The target was a cupin type-2 domain-containing protein from Enterobacterales.

Target sequence: MSQMTALRKVKNLKQEFDLIKEVWSPKVITQTNEYKIIILLADGDFIWHTHKDEDKVFMVIEGELRIDFKDDHVIIKQGEFFVVPKGEESKPSSKELTKLLLIEPIVTNSGQ

Starting antibody Fv, with the heavy and light chains each numbered sequentially: VH: QITLKESGPTLVKPTQTLTLTCTVSGFSLSYWSVHWIRQPPGKALEWLGVIRIKNEKDYNAAFMSRLTITKDNSKNQVVLTMNNMDPVDTATYYCARSYGDVYIFPYWGQGTLVTVSS VL: DIQMTQSPSSLSASVGDRVTITCKASQDISTKLAWYQQKPGKAPKLLIYDASLLYTGVPDRFSGSGYGTDFTFTISSLQPEDIATYFCQQYKSLPLTFGQGTKLEIK

Predicted complex (target, then binder):
């Protein structure tokens, strides 16, 4: 299986972040049977959006992420993580360049 | 506060080369792409191209033979160069910023009208 | 390239009227459509993205709907300050393409 070869390689997050072409552009760096491992650079505001089909884990590798919801917000500091539930409208933002690792299930037709 | 501002000549003669500069503030060209978009008087907007954080570029095929986009991250400047200008190239030229690879434009420069005539 | 066709090209309406503008894409763009307002001599202002989502600070009398190739933009109760040209933009694929606009005037 081609996934066996990919899973046998050590991934270096610093090297993977260096390949990102712009902020707010998710990059899948590997997959397991059921989950995608994604990295993302955040800077400034993103837009309000909803993922209807999947929960998303947001883990801050470097920096600090704010996620706004309609009624409240969360601040995720370096080394912390938070799960954004499916169907919930949210707006992520950061004051400085922030490096994120995301985990989400493998789904077809996911919008985000 | 995010701003973009176009500067350069407002009158160009046919066959000459246009050079416009977009000066940005409130965000870094090391992390954000900038687009060039123009609008001929009374007509639809036309997307010209984009320059991304690693100097990767995409140009509208209709213009790519005459179009070059470059940048200087330390000067906060993005430069549009368009060769062999023609009167049909008369337009207001804008630089704009999107939300990464979601290509909608909440941030535009004020625009600069470039007239191409003898 | 994906062509965007708007109708009508111009429209006159009274204050308080419901205004509807349509935009058709030459191929499926899913929900990757935005609507802009542009006043003379000014840069465009983003109103709606993802076909139906209001951009921050935009009044809720503006709305959008559609999927695939057929999209609708609505002003529920026209205000005097809404005099402008309105146009759509697809962002499914490059090159980005725009509708030719609908000029909205008050009767």
């Amino acid at each position: 299986m081609s996934q066996m070869t990919a899973l046998r390689k050590v991934k270096n997050l610093k090297q993977e972040f260096d390949l990102i072409k712009e902020v707010w552009s998710p990059k899948v760096i590997t997959q397991t049977n059921e989950y995608k491992i994604i990295i993302l650079l955040a800077d400034g505001d993103f837009i309000w959006h909803t993922h209807k089909d999947e929960d998303k884990v947001f883990m801050v590798i470097e920096g600090e992420l704010r996620i706004d919801f309609k009624d409240d917000h969360v601040i995720i500091k370096q080394g912390e993580f938070f799960v954004v539930p499916k169907g919930e409208e949210s707006k992520p933002s950061s004051k400085e360049l922030t490096k994120l690792l995301l985990i989400e299930p493998i789904v077809t037709n996911s919008g985000q | 506060q995010i701003t973009l501002k176009e500067s350069g000549p407002t009158l160009v003669k046919p066959t000459q080369t246009l050079t416009l500069t977009c000066t940005v503030s409130g965000f870094s060209l090391s992390y954000w792409s900038v687009h060039w978009i123009r609008q001929p008087p009374g007509k639809a907007l036309e997307w010209l191209g984009v320059i991304r954080i690693k100097n990767e570029k995409d140009y509208n095929a209709a213009f790519m033979s005459r179009l070059t986009i470059t940048k200087d991250n330390s000067k906060n400047q993005v430069v549009l160069t368009m060769n062999n200008m023609d009167p049909v190239d008369t337009a207001t030229y804008y630089c704009a910023r999107s939300y990464g690879d979601v290509y909608i434009f909440p941030y535009w420069g004020q625009g600069t009208l470039v007239t191409v005539s003898s | 390239d994906i062509q965007m066709t708007q109708s009508p090209s111009s429209l006159s309406a009274s204050v308080g009227d419901r205004v509807t503008i349509t935009c058709k894409a030459s191929q499926d763009i899913s929900t990757k459509l935005a609507w802009y307002q542009q006043k003379p001599g000014k840069a465009p202002k983003l109103l709606i993205y993802d076909a139906s989502l209001l951009y921050t600070g935009v009044p809720d009398r503006f709305s959008g709907s559609g999927y695939g190739t057929d999209f609708t933009f609505t002003i529920s109760s026209l205000q005097p300050e809404d005099i402008a040209t309105y146009f759509c933009q697809q962002y499914k694929s490059l090159p980005l393409t725009f509708g030719q606009g609908t000029k909205l005037e008050i009767k």

Every structure and binding outcome described here came from prediction, and none was measured.

## Round 1: light Y49F/L53W

The light-chain pair Y49F/L53W was predicted to be severely damaging relative to the starting design, which remained the parent. Light Y49, a framework residue, had rested against target I47 and hydrogen-bonded to the backbone of target W48, while light L53 in CDR-L2 only grazed that tryptophan. The variant could not be placed reliably on the target. Losing the tyrosine hydroxyl or adding a bulky indole could each have been responsible.

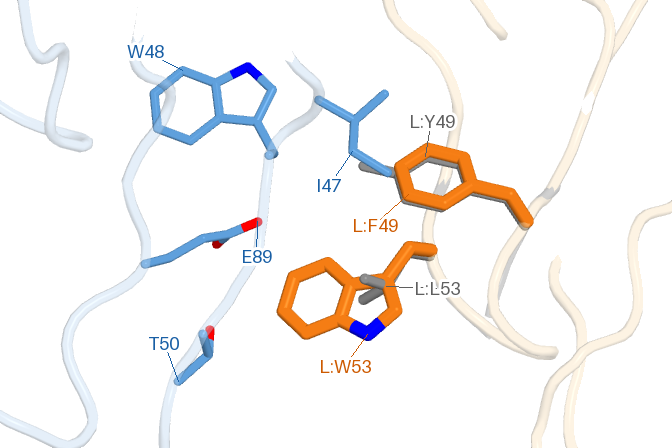
Light Y49F/L53W beside target I47, W48, T50 and E89, with old side chains in gray, new ones in orange and target residues in blue. In every panel, a dashed line is a polar contact in that particular model; the text goes by what most predictions agree on, which may be fewer bonds.

## Round 2: light L53Y

Light L53Y outperformed the parent in silico. Where leucine had hardly reached target W48, tyrosine packed against target W48, H49 and E89. It also formed hydrogen bonds with target E89 and with both the side chain and backbone of target T50. A ring tipped with a hydroxyl seemed well suited to this partly aromatic, partly polar patch, and the variant became the parent.

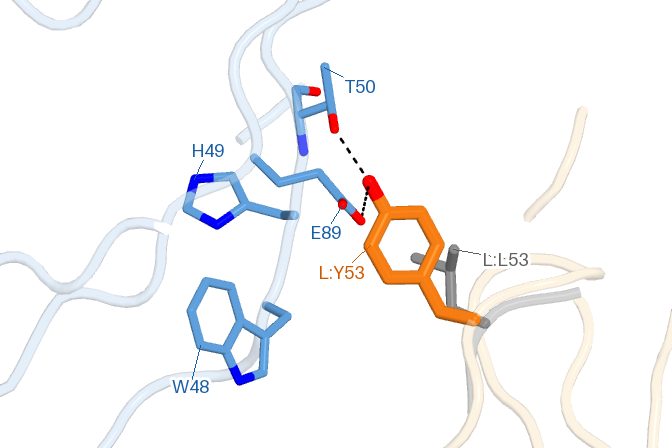
Light L53Y with target W48, H49, T50 and E89.

## Round 3: heavy Y103F/I104Y

In CDR-H3, heavy Y103F/I104Y was predicted to destabilize the complex strongly and was dropped. Both original residues had made only glancing contact, heavy Y103 with target E22 and heavy I104 with target I47. Those contacts did not explain so large a loss, and the variant gave no trustworthy bound structure that might have separated the two substitutions.

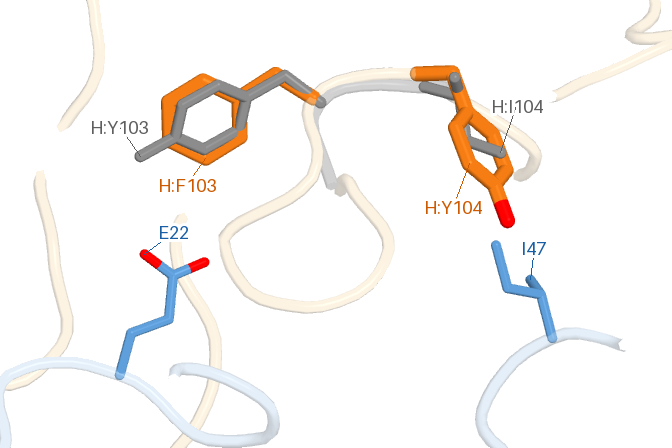
Heavy Y103F/I104Y near target E22 and I47.

## Round 4: heavy Y31R/D101L

Heavy Y31R/D101L underperformed in silico by a wide margin, leaving the parent unchanged. Heavy Y31 in CDR-H1 had leaned on target L97, a strand residue, and heavy D101 in CDR-H3 had packed against target S25 and hydrogen-bonded to it. No convincing binding mode emerged for the variant. Placing a charge near a leucine and removing a hydrogen-bonding side chain were both plausible costs, but their shares were unknown.

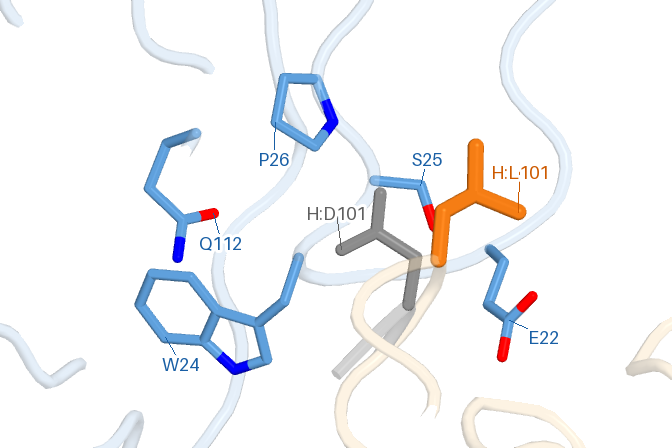
Heavy D101L among target E22, W24, S25, P26 and Q112.

## Round 5: light Y49I

The single substitution light Y49I was predicted to be highly damaging and was not kept. Isoleucine offered neither the flat ring that had covered target I47 nor a hydroxyl to bond with the backbone of target W48, and the antibody's position became uncertain. This framework tyrosine appeared to be a working part of the binding site, whether through its ring, its hydroxyl or both.

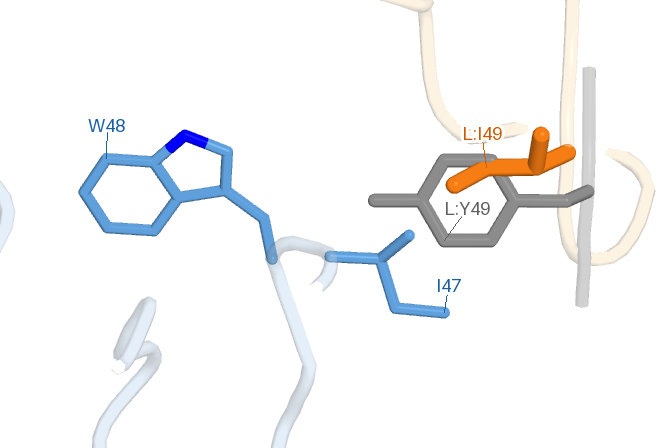
Light Y49I next to target I47 and W48.

## Round 6: heavy Y99M

Heavy Y99M, in CDR-H3, was predicted to be tolerated, finishing about level with the parent. Tyrosine had lain across target D45, F46 and I47, and methionine kept the contacts with the two hydrophobic residues. That suggested nonpolar coverage mattered more here than an aromatic ring. With no clear gain, the parent retained its tyrosine.

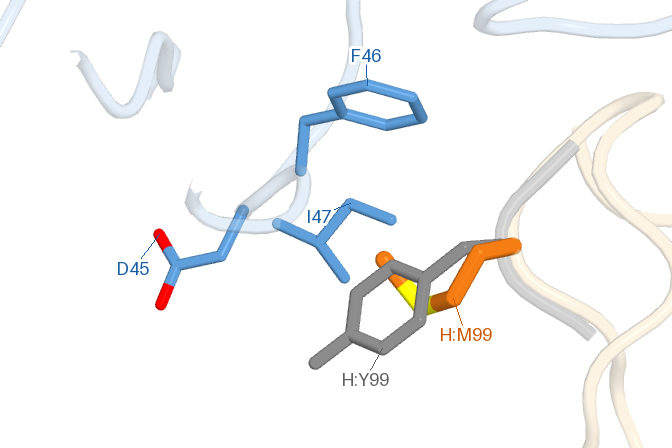
Heavy Y99M alongside target D45, F46 and I47.

## Round 7: heavy D101N/light Y49F

Combining heavy D101N with light Y49F was predicted to destabilize the complex greatly, so neither was carried forward. Asparagine removed the charge beside target S25, and phenylalanine removed the hydroxyl that had bonded to the backbone of target W48. The modelled complex was too uncertain to show new contacts. Every variant lacking that hydroxyl had now fared poorly, which pointed toward the hydrogen bond, although light Y49F was never tested alone.

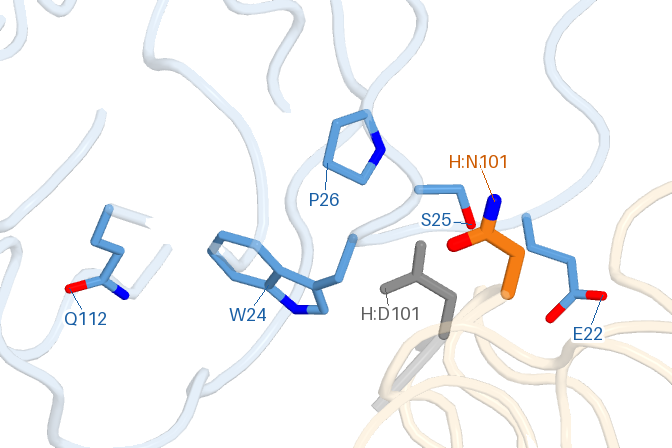
Heavy D101N with target E22, W24, S25, P26 and Q112.

## Round 8: heavy V102F

With heavy V102F, the design underperformed the parent in silico and was set aside. This CDR-H3 valine had packed against target F46. Two phenylalanines can stack favorably, but the variant had no dependable pose to support such a pairing. The site may simply have had room for a compact side chain and little more.

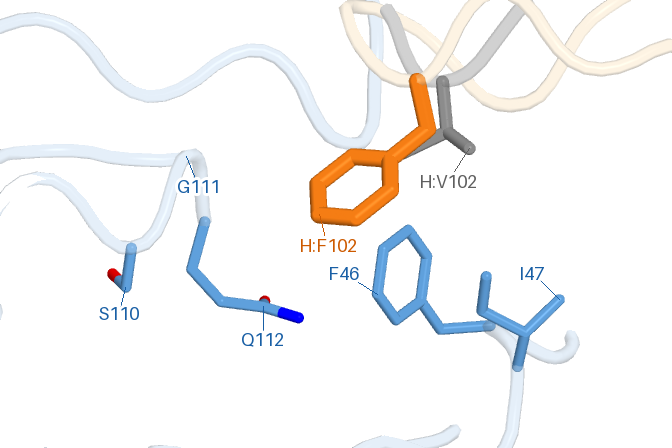
Heavy V102F near target F46, I47, S110, G111 and Q112.

## Round 9: heavy S98Y

Heavy S98Y was predicted to be very damaging, and the parent stood. The serine, also in CDR-H3, had only brushed target E22, yet with tyrosine there the antibody no longer docked convincingly. A residue that makes little contact does not necessarily have free space around it, and the ring may have crowded its own loop or the target.

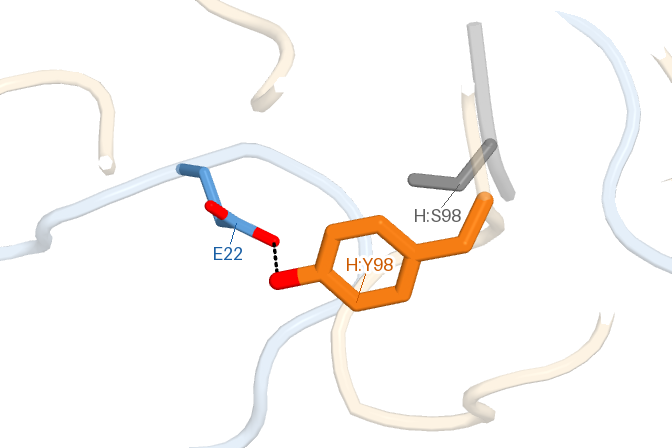
Heavy S98Y beside target E22.

## Round 10: heavy G100Y

Two positions along, heavy G100Y underperformed sharply in silico and was discarded. The glycine had sat at the edge of contact with target E22, V23 and W24, while the tyrosine variant yielded no reliable arrangement. Glycine takes up minimal space and permits backbone angles that other residues resist. Either property could have helped CDR-H3 fit against this target loop.

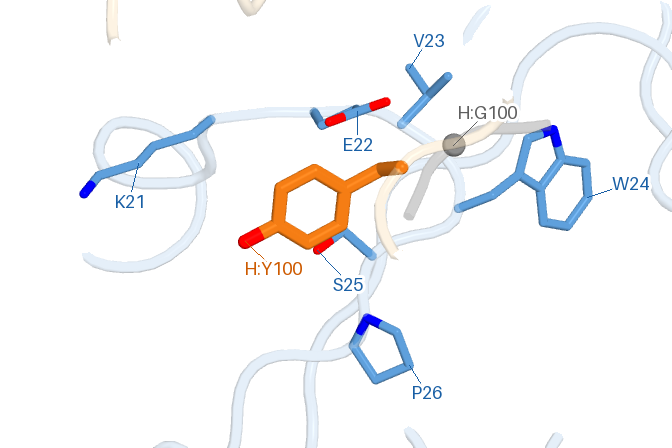
Heavy G100Y and the target stretch from K21 to P26.

## Round 11: heavy S98W

Heavy S98W was predicted to destabilize the complex severely, so serine stayed. Its faint contact with target E22 gave way to a model in which the interface could not be trusted. Tyrosine and tryptophan had now behaved alike at this position, strengthening the inference that large aromatic side chains did not fit.

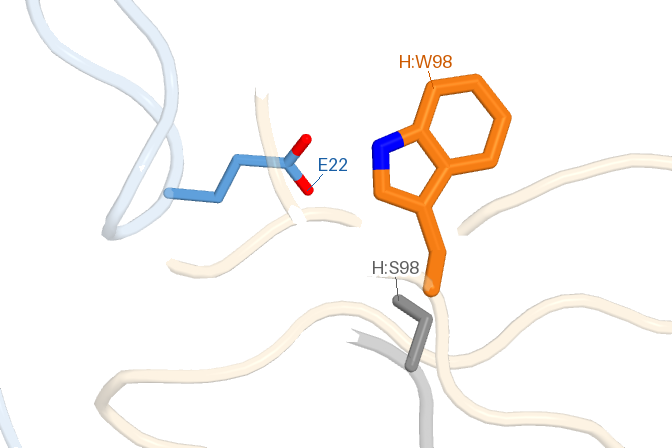
Heavy S98W beside target E22.

## Round 12: heavy D101G/light Y53K

Together, heavy D101G and light Y53K were predicted to be advantageous, and both passed into the new parent. Heavy D101 had packed against and hydrogen-bonded to target S25, whereas glycine made a backbone-to-backbone hydrogen bond with target V23. Light K53 kept a contact with target H49 but gave up the tyrosine's interactions with target W48, T50 and E89.

Glycine may have let CDR-H3 settle closer to the target backbone, and lysine brought a complementary charge to the neighborhood of target E89. Because the substitutions arrived together, neither could be credited alone.

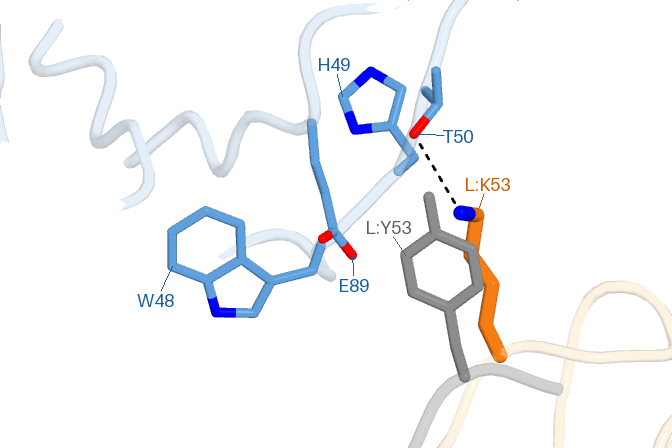
Light Y53K with target W48, H49, T50 and E89.

## Round 13: heavy Y31R

Tested by itself, heavy Y31R underperformed the new parent in silico and was not adopted. Arginine preserved the tyrosine's packing against target D43 and L97 and added a salt bridge to that aspartate. Elsewhere, heavy K54 gained a hydrogen bond to the backbone of target D18, but heavy W32 lost its hydrogen bond to target D43. The arginine may have competed with its neighbor for the same carboxylate, showing how an attractive new contact can carry a cost next door.

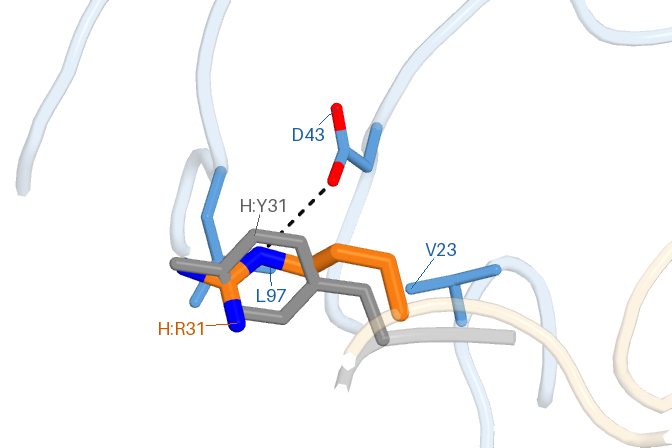
Heavy Y31R near target V23, D43 and L97.

## Round 14: heavy I104W

Heavy I104W was predicted to be strongly damaging, and the parent was retained. Isoleucine had made marginal contact with target I47, and tryptophan left the binding mode unresolved. Along with round 3, which included tyrosine at this position, the result suggested that a large ring disturbed the shape or packing of CDR-H3.

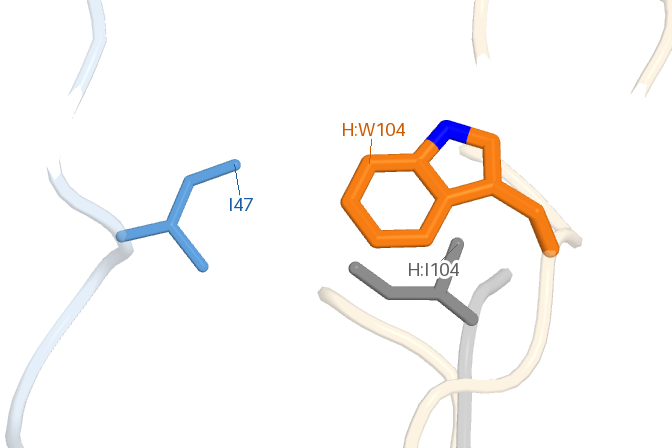
Heavy I104W next to target I47.

## Round 15: heavy R52Y

In CDR-H2, heavy R52Y was predicted to stabilize the complex substantially, and this variant became the parent. Arginine had packed against target K21 and E22 and formed a salt bridge with the latter. Tyrosine kept the packing without the salt bridge.

Nearby, new backbone-to-backbone hydrogen bonds joined heavy Y31 to target V23 and heavy G101 to target W24. Heavy S33 gained packing against target E22, while heavy Y31 lost its contact with target D43. Tyrosine may have allowed the target loop to seat more snugly, and removing a positive charge beside target K21 may also have helped.

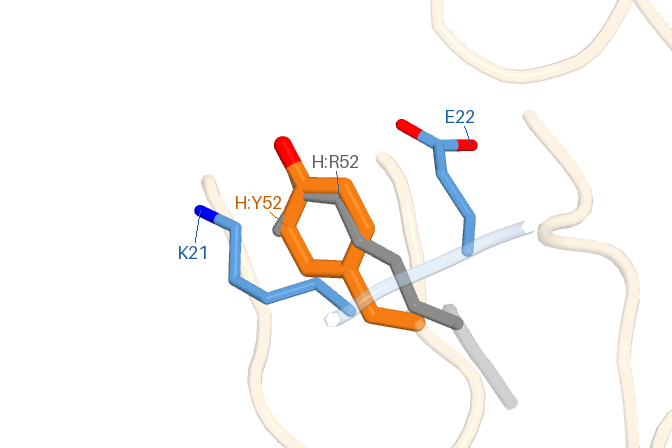
Heavy R52Y with target K21 and E22.

## Round 16: heavy I53Q

Heavy I53Q was predicted to be roughly neutral. Like isoleucine, glutamine packed against target K21 and shared a backbone hydrogen bond with it. It added a hydrogen bond to the backbone of target I20, but both it and heavy S33 lost packing against target E22. The gains and losses appeared to cancel, and the parent kept isoleucine at this CDR-H2 position.

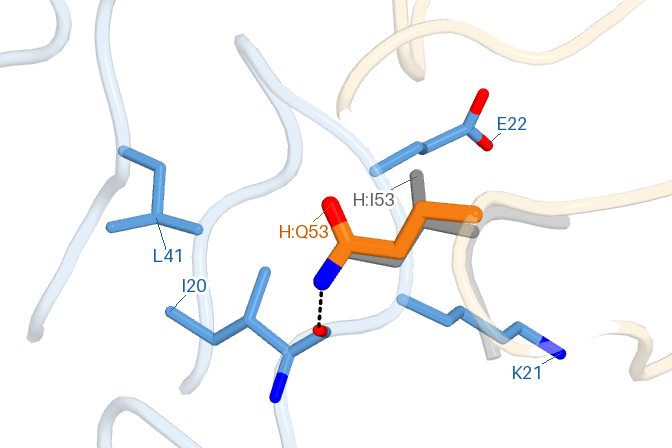
Heavy I53Q among target I20, K21, E22 and L41.

## The final design and the target's preferences

The best design was the round 15 variant, which far outperformed the start in silico. It differed from the starting sequence by heavy R52Y/D101G and light L53K.

Final sequence: VH: QITLKESGPTLVKPTQTLTLTCTVSGFSLSYWSVHWIRQPPGKALEWLGVIYIKNEKDYNAAFMSRLTITKDNSKNQVVLTMNNMDPVDTATYYCARSYGGVYIFPYWGQGTLVTVSS VL: DIQMTQSPSSLSASVGDRVTITCKASQDISTKLAWYQQKPGKAPKLLIYDASKLYTGVPDRFSGSGYGTDFTFTISSLQPEDIATYFCQQYKSLPLTFGQGTKLEIK

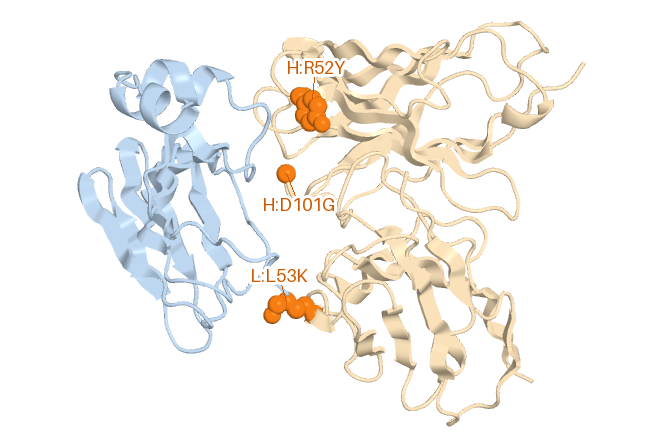
The whole final complex, with the target in pale blue, the binder in pale orange and the side chains that differ from the start as orange spheres.

The predictions favored a binder that lay close along the target loop from K21 to W24, with heavy I53, Y31 and G101 bonding to it backbone to backbone. Tyrosine was much preferred to arginine at heavy 52, while heavy S33 and Y103 supplied hydrogen bonds to target E22. Heavy 53 accepted isoleucine or glutamine. Tyrosine did better than arginine at heavy 31, beside target L97, and heavy W32 covered target V23 and W24 while bonding to target D43.

Around target F46 and I47, the models favored nonpolar packing from tyrosine or methionine at heavy 99, a compact valine at heavy 102, and tyrosine at light 49, which also bonded to the backbone of target W48. Light 53 appeared to suit a long side chain with a polar tip. Tyrosine improved on leucine there, and lysine formed a salt bridge with target E89 in the final model, though its benefit was never separated from that of heavy D101G.

The predictions argued against replacing light Y49 and against putting large aromatic residues at heavy 98, 100, 102 or 104. They also gave no reason to pursue salt bridges for their own sake: at both heavy 31 and heavy 52, a packed tyrosine was predicted to serve better than a salt-bridging arginine.